Designing a nanobody against a bacterial anti-sigma factor antagonist

The target is a bacterial anti-sigma factor antagonist, possibly one domain of a larger protein. Its site is mostly helical, with hydrophobic side chains bordered by polar and charged ones.

Target sequence: MKIKSRIDESIAILEIEGSLSSEEKLIFEKEINQYVEKKLNLVLDLSKVTFIDSTTLGSLVKYYSIYRKENKHILMASINRQIYDVFQLTGIAKQIQIFDSTQKAIDFIRGS

Starting nanobody: EVQLVESGGGLVQAGGSLRLSCVASGISLSNSILAWYRQPPGNERDWVATIFAEFTRYADSVKGRFTVSRDNAKNTLYLQMNSLEPEDTATYYCWDLNRRIWGQGTLVTVSS

This is the structural model for those sequences.
């Protein structure tokens, strides 16, 4: 798993590549936690994500709760059909908003 | 060598209870996104329940009557079915969502 991150005018953008698995959980959470601590809105670019396991999916649910309590956004962008099916079946698609592109997710944050 | 094997199906009277098991081999269920589906006679497979991490989701038709759980030490997924109705008659399948692996199914018949 590789993570590239940047900050665009107080929005953190994480581009994630590869597998979001329990073996990678510590790295994934470390990256997100720094932006939680900075109180930045977060966009997860999942365009290069090929797999997500049970444990890492559970982490996303927990981060959604954290972000909602702090009145901040955690948004997802550019997911493939296989990952979208996971999010549909697990109910994550009803909680976390999913956008066609990272730019659309950024625009949503700035227009709200 | 990855297999999911359901068991525990049978004939049961309406209002009764039944516990289904799904034993996995070749994979660890602790990291899996798992679901139960059912196929009523002459119909398509319908989603019943999903479990991932500590979270569960249920179809509206089974909420309050069915409970999905897992035992990681036994590498087994369970479906506890209470207050069974004739409409619950179906072949029940366990499903590993990420790996797209089905079990062979176990038949549940609920008589009036």

Residues are numbered sequentially along each chain, not by an antibody scheme. All structures and binding changes here are computed, not measured. Each mutant is made from and compared with the template, the best design so far. Mutations are always in the binder.

1. What happens when CDR2 changes alanine 53 to threonine and phenylalanine 55 to glutamate? Result: Predicted binding is much weaker. In the template, the Ala53 backbone hydrogen-bonds to target Ser54, and Phe55 rests on target Gly58 and Val61. Losing that aromatic cover may matter, but the mutant has no reliable pose to check.

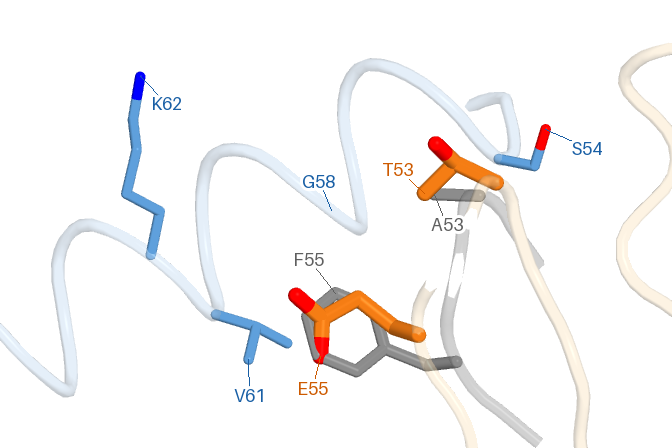
Alanine 53 to threonine and phenylalanine 55 to glutamate near target Ser54, Gly58, Val61 and Lys62, with old side chains gray, new ones orange and target residues blue. Only one of the repeated predictions is pictured each time, with dashes for its possible hydrogen bonds; a bond that most other predictions lack is treated as absent in the text.

2. What about arginine 57 to methionine in CDR2, with asparagine 98 to valine in CDR3? Result: The pair is expected to hurt badly. Arg57 and Asn98 hydrogen-bond to the target backbone at Leu89 and Ile52, respectively. Neither replacement side chain can do the same, which may explain why no convincing complex emerges.

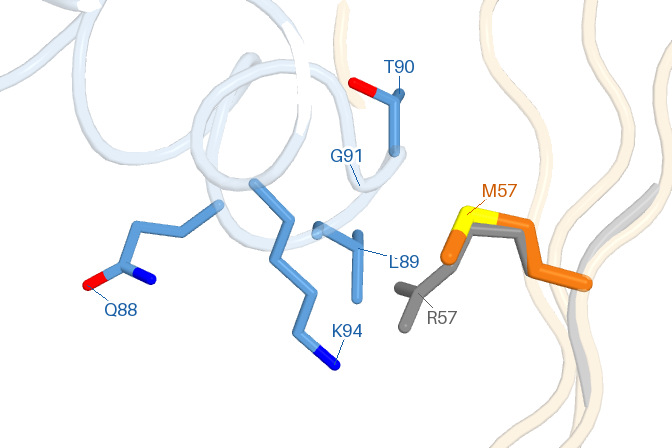
Arginine 57 to methionine, overlaid on the earlier pose, near target Leu89, Thr90, Gly91 and Lys94.

3. How does phenylalanine 55 to glutamate fare with arginine 57 to leucine? Result: Predicted binding is improved, and this mutant becomes the template. Glu55 lies against target Val61 and Lys62 and hydrogen-bonds to Ser65. Binder Leu57 meets target Val61, Ile92 and Gln95, plausibly suiting this largely nonpolar patch while removing a positive charge near target Lys94. The pose shifts: binder Asn31 and Ser32 lose their hydrogen bonds, while framework Tyr37 and Trp47 gain bonds to the target backbone at Leu89 and Thr90. Glu55 also appeared in mutant 1, so its context seems to matter.

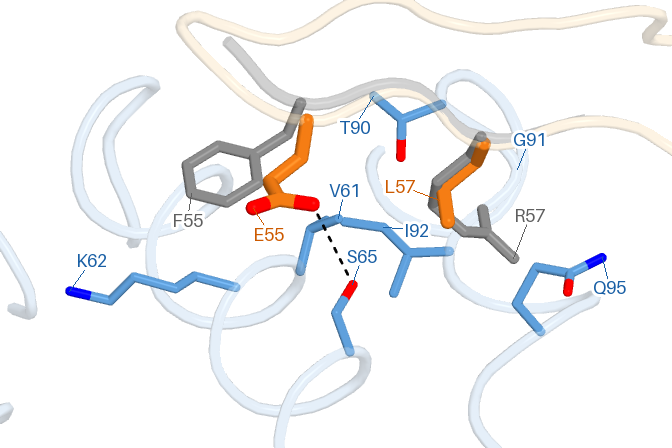
Arginine 57 to leucine and phenylalanine 55 to glutamate, with the old binder overlaid on the new pose, near target Val61, Ser65, Ile92 and Gln95.

4. What follows from threonine 50 to isoleucine and leucine 57 to phenylalanine, both in CDR2? Result: Predicted binding is greatly reduced. Thr50 touches target Thr90 and hydrogen-bonds to its backbone, and isoleucine lacks the necessary hydroxyl. Phenylalanine may also crowd the leucine's patch, though no dependable pose shows this.

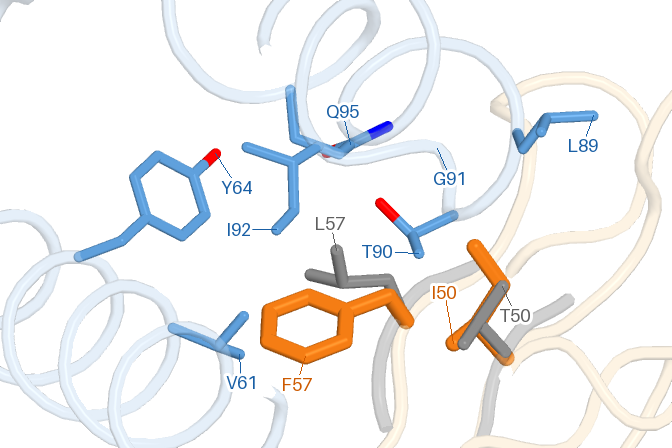
Leucine 57 to phenylalanine and threonine 50 to isoleucine, overlaid on the earlier pose, near target Val61, Thr90 and Ile92.

5. And glutamate 55 to tyrosine with leucine 57 to phenylalanine? Result: This is predicted to be strongly deleterious. Both template residues touch target Val61, so two rings might compete for room there. The mutant's placement is too uncertain to tell.

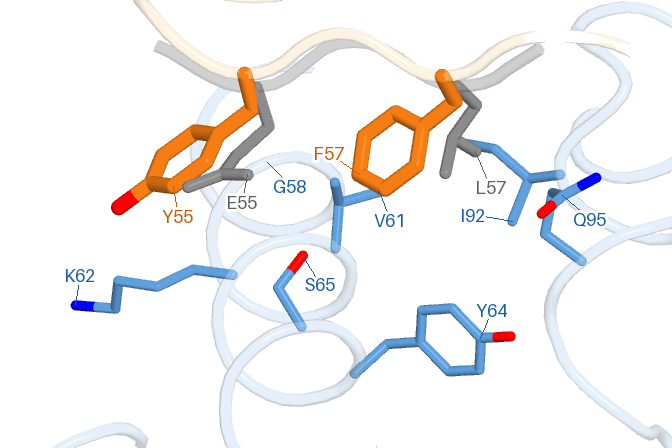
Leucine 57 to phenylalanine and glutamate 55 to tyrosine near target Val61, Lys62, Ser65 and Ile92.

6. What is the effect of glutamate 55 to valine, with arginine 100 to tyrosine in CDR3? Result: Predicted binding is far weaker, with no trustworthy pose. Valine cannot keep the hydrogen bond to target Ser65 or complement the charge of Lys62. Arg100 only grazes target Val86 and Leu89, but its mutation may contribute too.

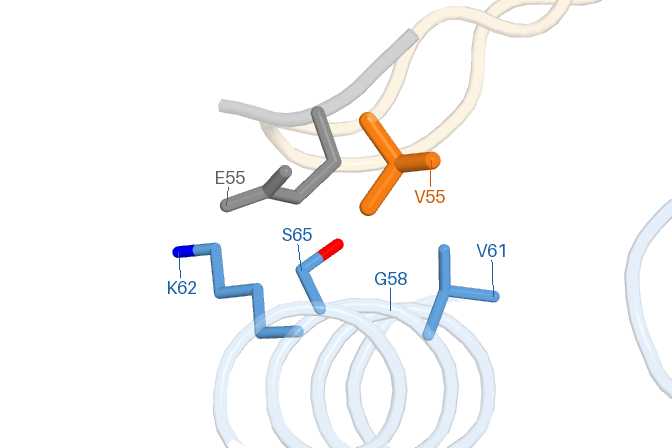
Glutamate 55 to valine near target Gly58, Val61, Lys62 and Ser65.

7. How do threonine 50 to lysine and leucine 57 to serine compare with the template? Result: They are expected to hurt severely, and the complex is poorly defined. Lysine puts a long, charged chain where a small one met target Thr90, while serine offers little to cover target Val61 and Ile92. Either could be responsible.

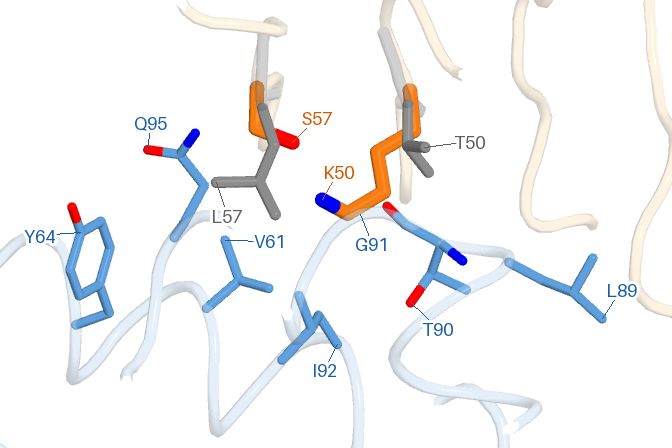
Leucine 57 to serine and threonine 50 to lysine, overlaid on the earlier pose, near target Val61, Thr90 and Ile92.

8. What comes of isoleucine 33 to glutamine in CDR1, with glutamate 55 to glutamine? Result: Predicted binding is reduced. Gln33 keeps the contact with target Ser54 but loses target Leu57. Gln55 still touches target Val61 and Lys62 but drops the bond to Ser65. Losing a negative charge beside the lysine may add to the cost.

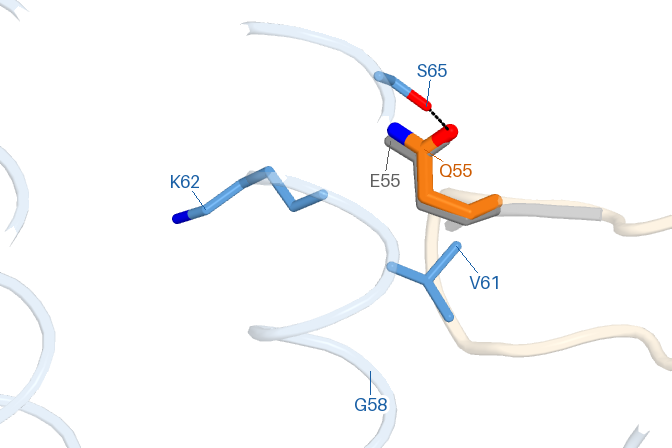
Glutamate 55 to glutamine near target Gly58, Val61, Lys62 and Ser65.

9. What does leucine 57 to isoleucine do alongside asparagine 98 to tyrosine? Result: The combination is predicted to be deleterious. Ile57 keeps the leucine's partners and adds target Gly91. Asn98 hydrogen-bonds to target Ser54 in the template, and Tyr98 lies against that serine and bonds to its backbone. These contacts do not explain the decline.

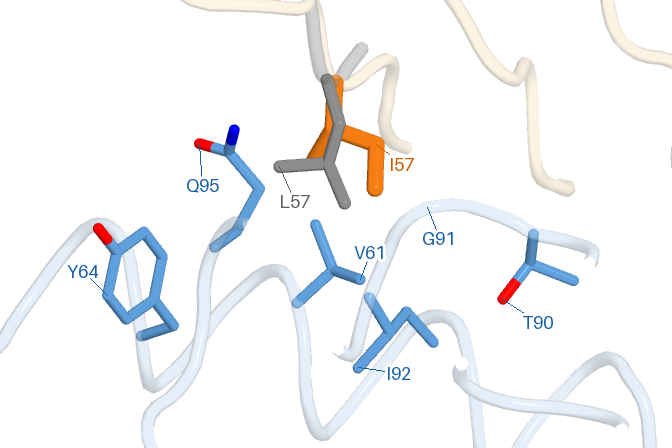
Leucine 57 to isoleucine near target Val61, Gly91, Ile92 and Gln95.

10. How about phenylalanine 52 to leucine in CDR2, with leucine 97 to glutamine in CDR3? Result: Predicted binding is much weaker. Phe52 spans target Leu57, Gly58, Val61, Thr90 and Ile92, whereas Leu52 reaches only Leu57. Gln97 sits closer against target Val86, Leu89 and Thr90, and other contacts rearrange, but this apparently cannot replace the broad ring.

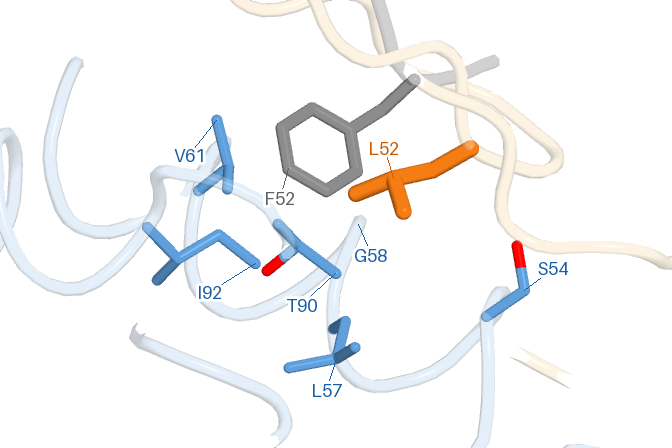
Phenylalanine 52 to leucine near target Leu57, Gly58, Val61, Thr90 and Ile92.

11. What happens with isoleucine 33 to valine, plus threonine 56 to asparagine in CDR2? Result: The pair is expected to help, and it forms the new template. Val33 keeps target Ser54 but loses target Leu57, and position 56 has no steady contact before or after. The benefit may be indirect: binder Glu54 gains a salt bridge to target Lys62, binder Trp47 reaches target Gln95, and binder Leu97 settles on target Val86.

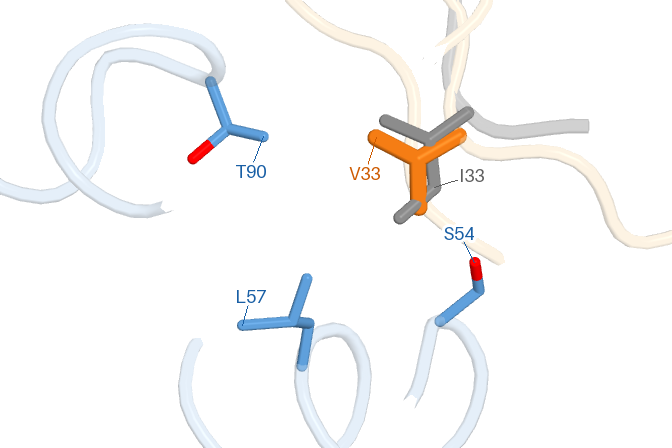
Isoleucine 33 to valine near target Ser54, Leu57 and Thr90.

12. How do glutamate 55 to tyrosine and leucine 57 to phenylalanine behave on this template? Result: Predicted binding is sharply reduced, as in mutant 5, again without a reliable pose. Here Glu55 lies against target Val61, Lys62 and Ser65, and the leucine also reaches target Tyr64. Every mutant with Phe57 has fared poorly, suggesting limited room, although each carries another mutation.

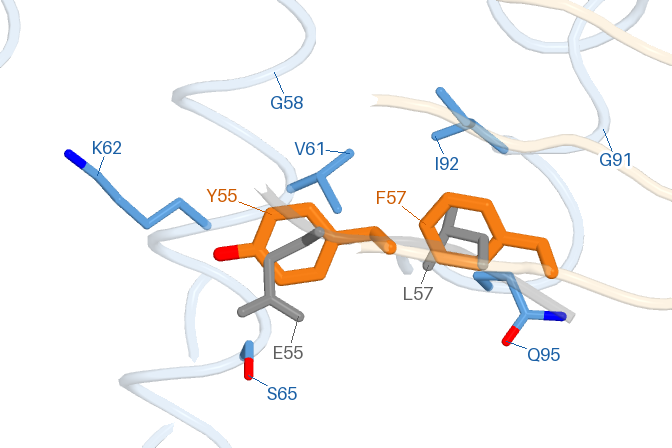
Leucine 57 to phenylalanine and glutamate 55 to tyrosine near target Val61, Lys62, Ser65 and Gln95.

13. What about threonine 50 to serine with phenylalanine 52 to glutamate? Result: This is predicted to be highly deleterious, and no clear pose forms. Serine retains a hydroxyl for target Thr90. The likelier cause is glutamate, which would bring a charge onto the hydrophobic surface of target Leu57, Val61 and Ile92.

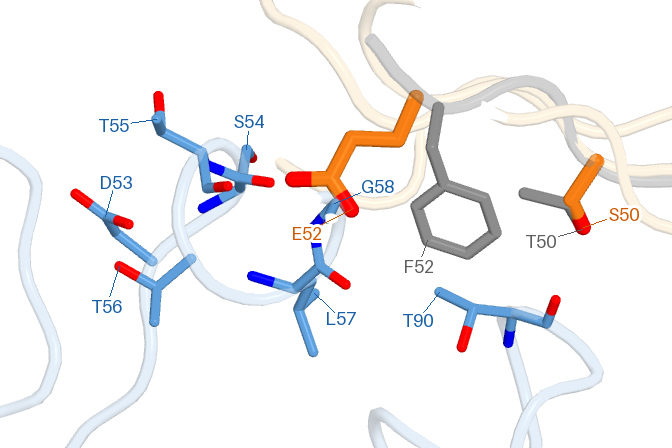
Phenylalanine 52 to glutamate and threonine 50 to serine, overlaid on the earlier pose, near target Leu57, Gly58 and Thr90.

14. What follows from phenylalanine 52 to tyrosine and arginine 100 to threonine? Result: Predicted binding is weaker. Tyr52 keeps the ring's contacts and hydrogen-bonds to the backbone of target Thr90, while binder Trp47 loses its bond there, so the gain may be only an exchange. Thr100 gives up the arginine's faint contact with target Val86 and Leu89.

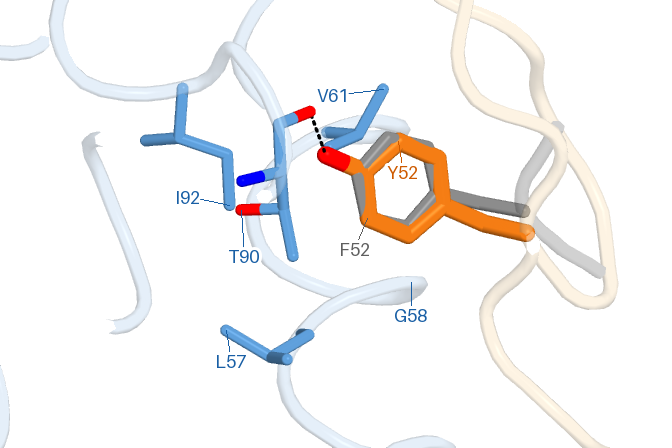
Phenylalanine 52 to tyrosine near target Leu57, Gly58, Val61, Thr90 and Ile92.

15. And threonine 50 to serine with phenylalanine 52 to tyrosine? Result: Predicted binding is essentially unchanged, and the template stays. Ser50 keeps the hydrogen bond to target Thr90, and Tyr52 again takes over from Trp47 in bonding to that backbone. Both new residues stop packing against Thr90, but binder Val33 and Trp95 start, perhaps compensating. This tolerance points toward Glu52 as the problem in mutant 13, and possibly Thr100 in mutant 14.

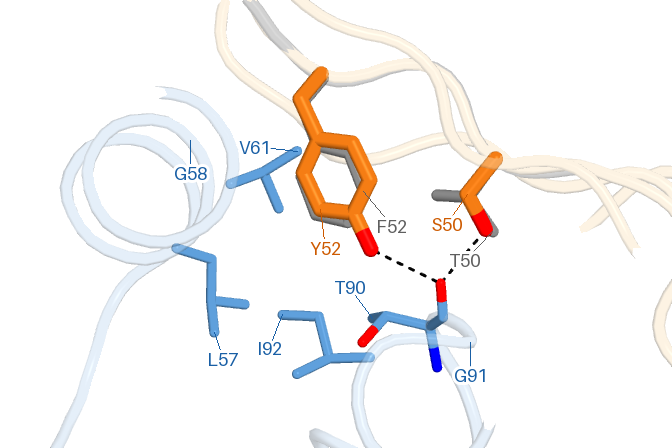
Phenylalanine 52 to tyrosine and threonine 50 to serine near target Leu57, Val61, Thr90 and Ile92.

16. What is the effect of valine 33 to alanine with phenylalanine 52 to isoleucine? Result: The pair is expected to hurt greatly. Ala33 only brushes target Ser54, and Ile52 loses target Val61 and Thr90. The salt bridge from binder Glu54 to target Lys62 also disappears. As in mutant 10, a smaller aliphatic side chain seems unable to fill the ring's place.

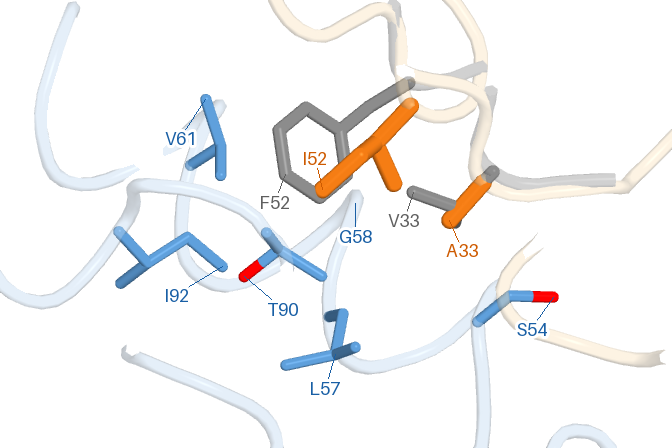
Phenylalanine 52 to isoleucine and valine 33 to alanine near target Ser54, Leu57, Val61 and Thr90.

17. How does alanine 53 to threonine fare with asparagine 98 to aspartate? Result: Predicted binding is stronger, and both mutations are kept. Ala53 has no steady contact in the template, while Thr53 lightly touches target Ser54, Thr55 and Gly58. Asp98 preserves the hydrogen bond to target Ser54, and its charge might strengthen it, but neither mutation is tested alone.

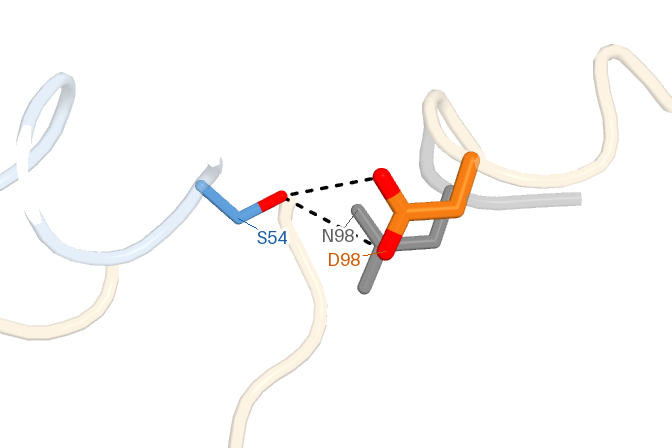
Asparagine 98 to aspartate near target Ser54.

Mutant 17 is the best design overall, with a confidently modelled interface and far stronger predicted binding than the start. It carries Val33, Thr53, Glu55, Asn56, Leu57 and Asp98.

Final nanobody: EVQLVESGGGLVQAGGSLRLSCVASGISLSNSVLAWYRQPPGNERDWVATIFTEENLYADSVKGRFTVSRDNAKNTLYLQMNSLEPEDTATYYCWDLDRRIWGQGTLVTVSS

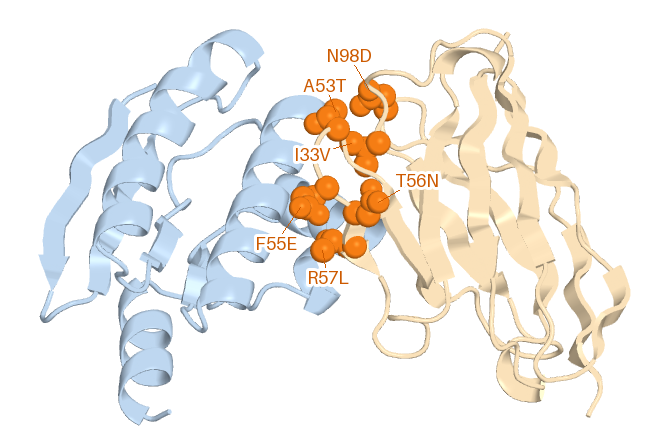
The final complex, with the target pale blue, the binder pale orange and side chains that differ from the start as orange spheres.

What does this target want from a binder? The predictions favor an aromatic ring at binder position 52, covering target Leu57, Gly58, Val61, Thr90 and Ile92, and a leucine at 57 against target Val61, Tyr64, Ile92 and Gln95. They favor a small hydroxyl side chain at 50, which joins framework Tyr37 and Trp47 in bonding to the target backbone at Leu89 and Thr90. At the edges, they favor glutamates at 54 and 55 near target Lys62, with valine at 33 and aspartate at 98 against target Ser54.

Although mutations were always paired, the predictions argue against aliphatic or charged replacements at 52, phenylalanine or serine at 57, larger side chains at 50, and giving up Glu55 once the pose has shifted.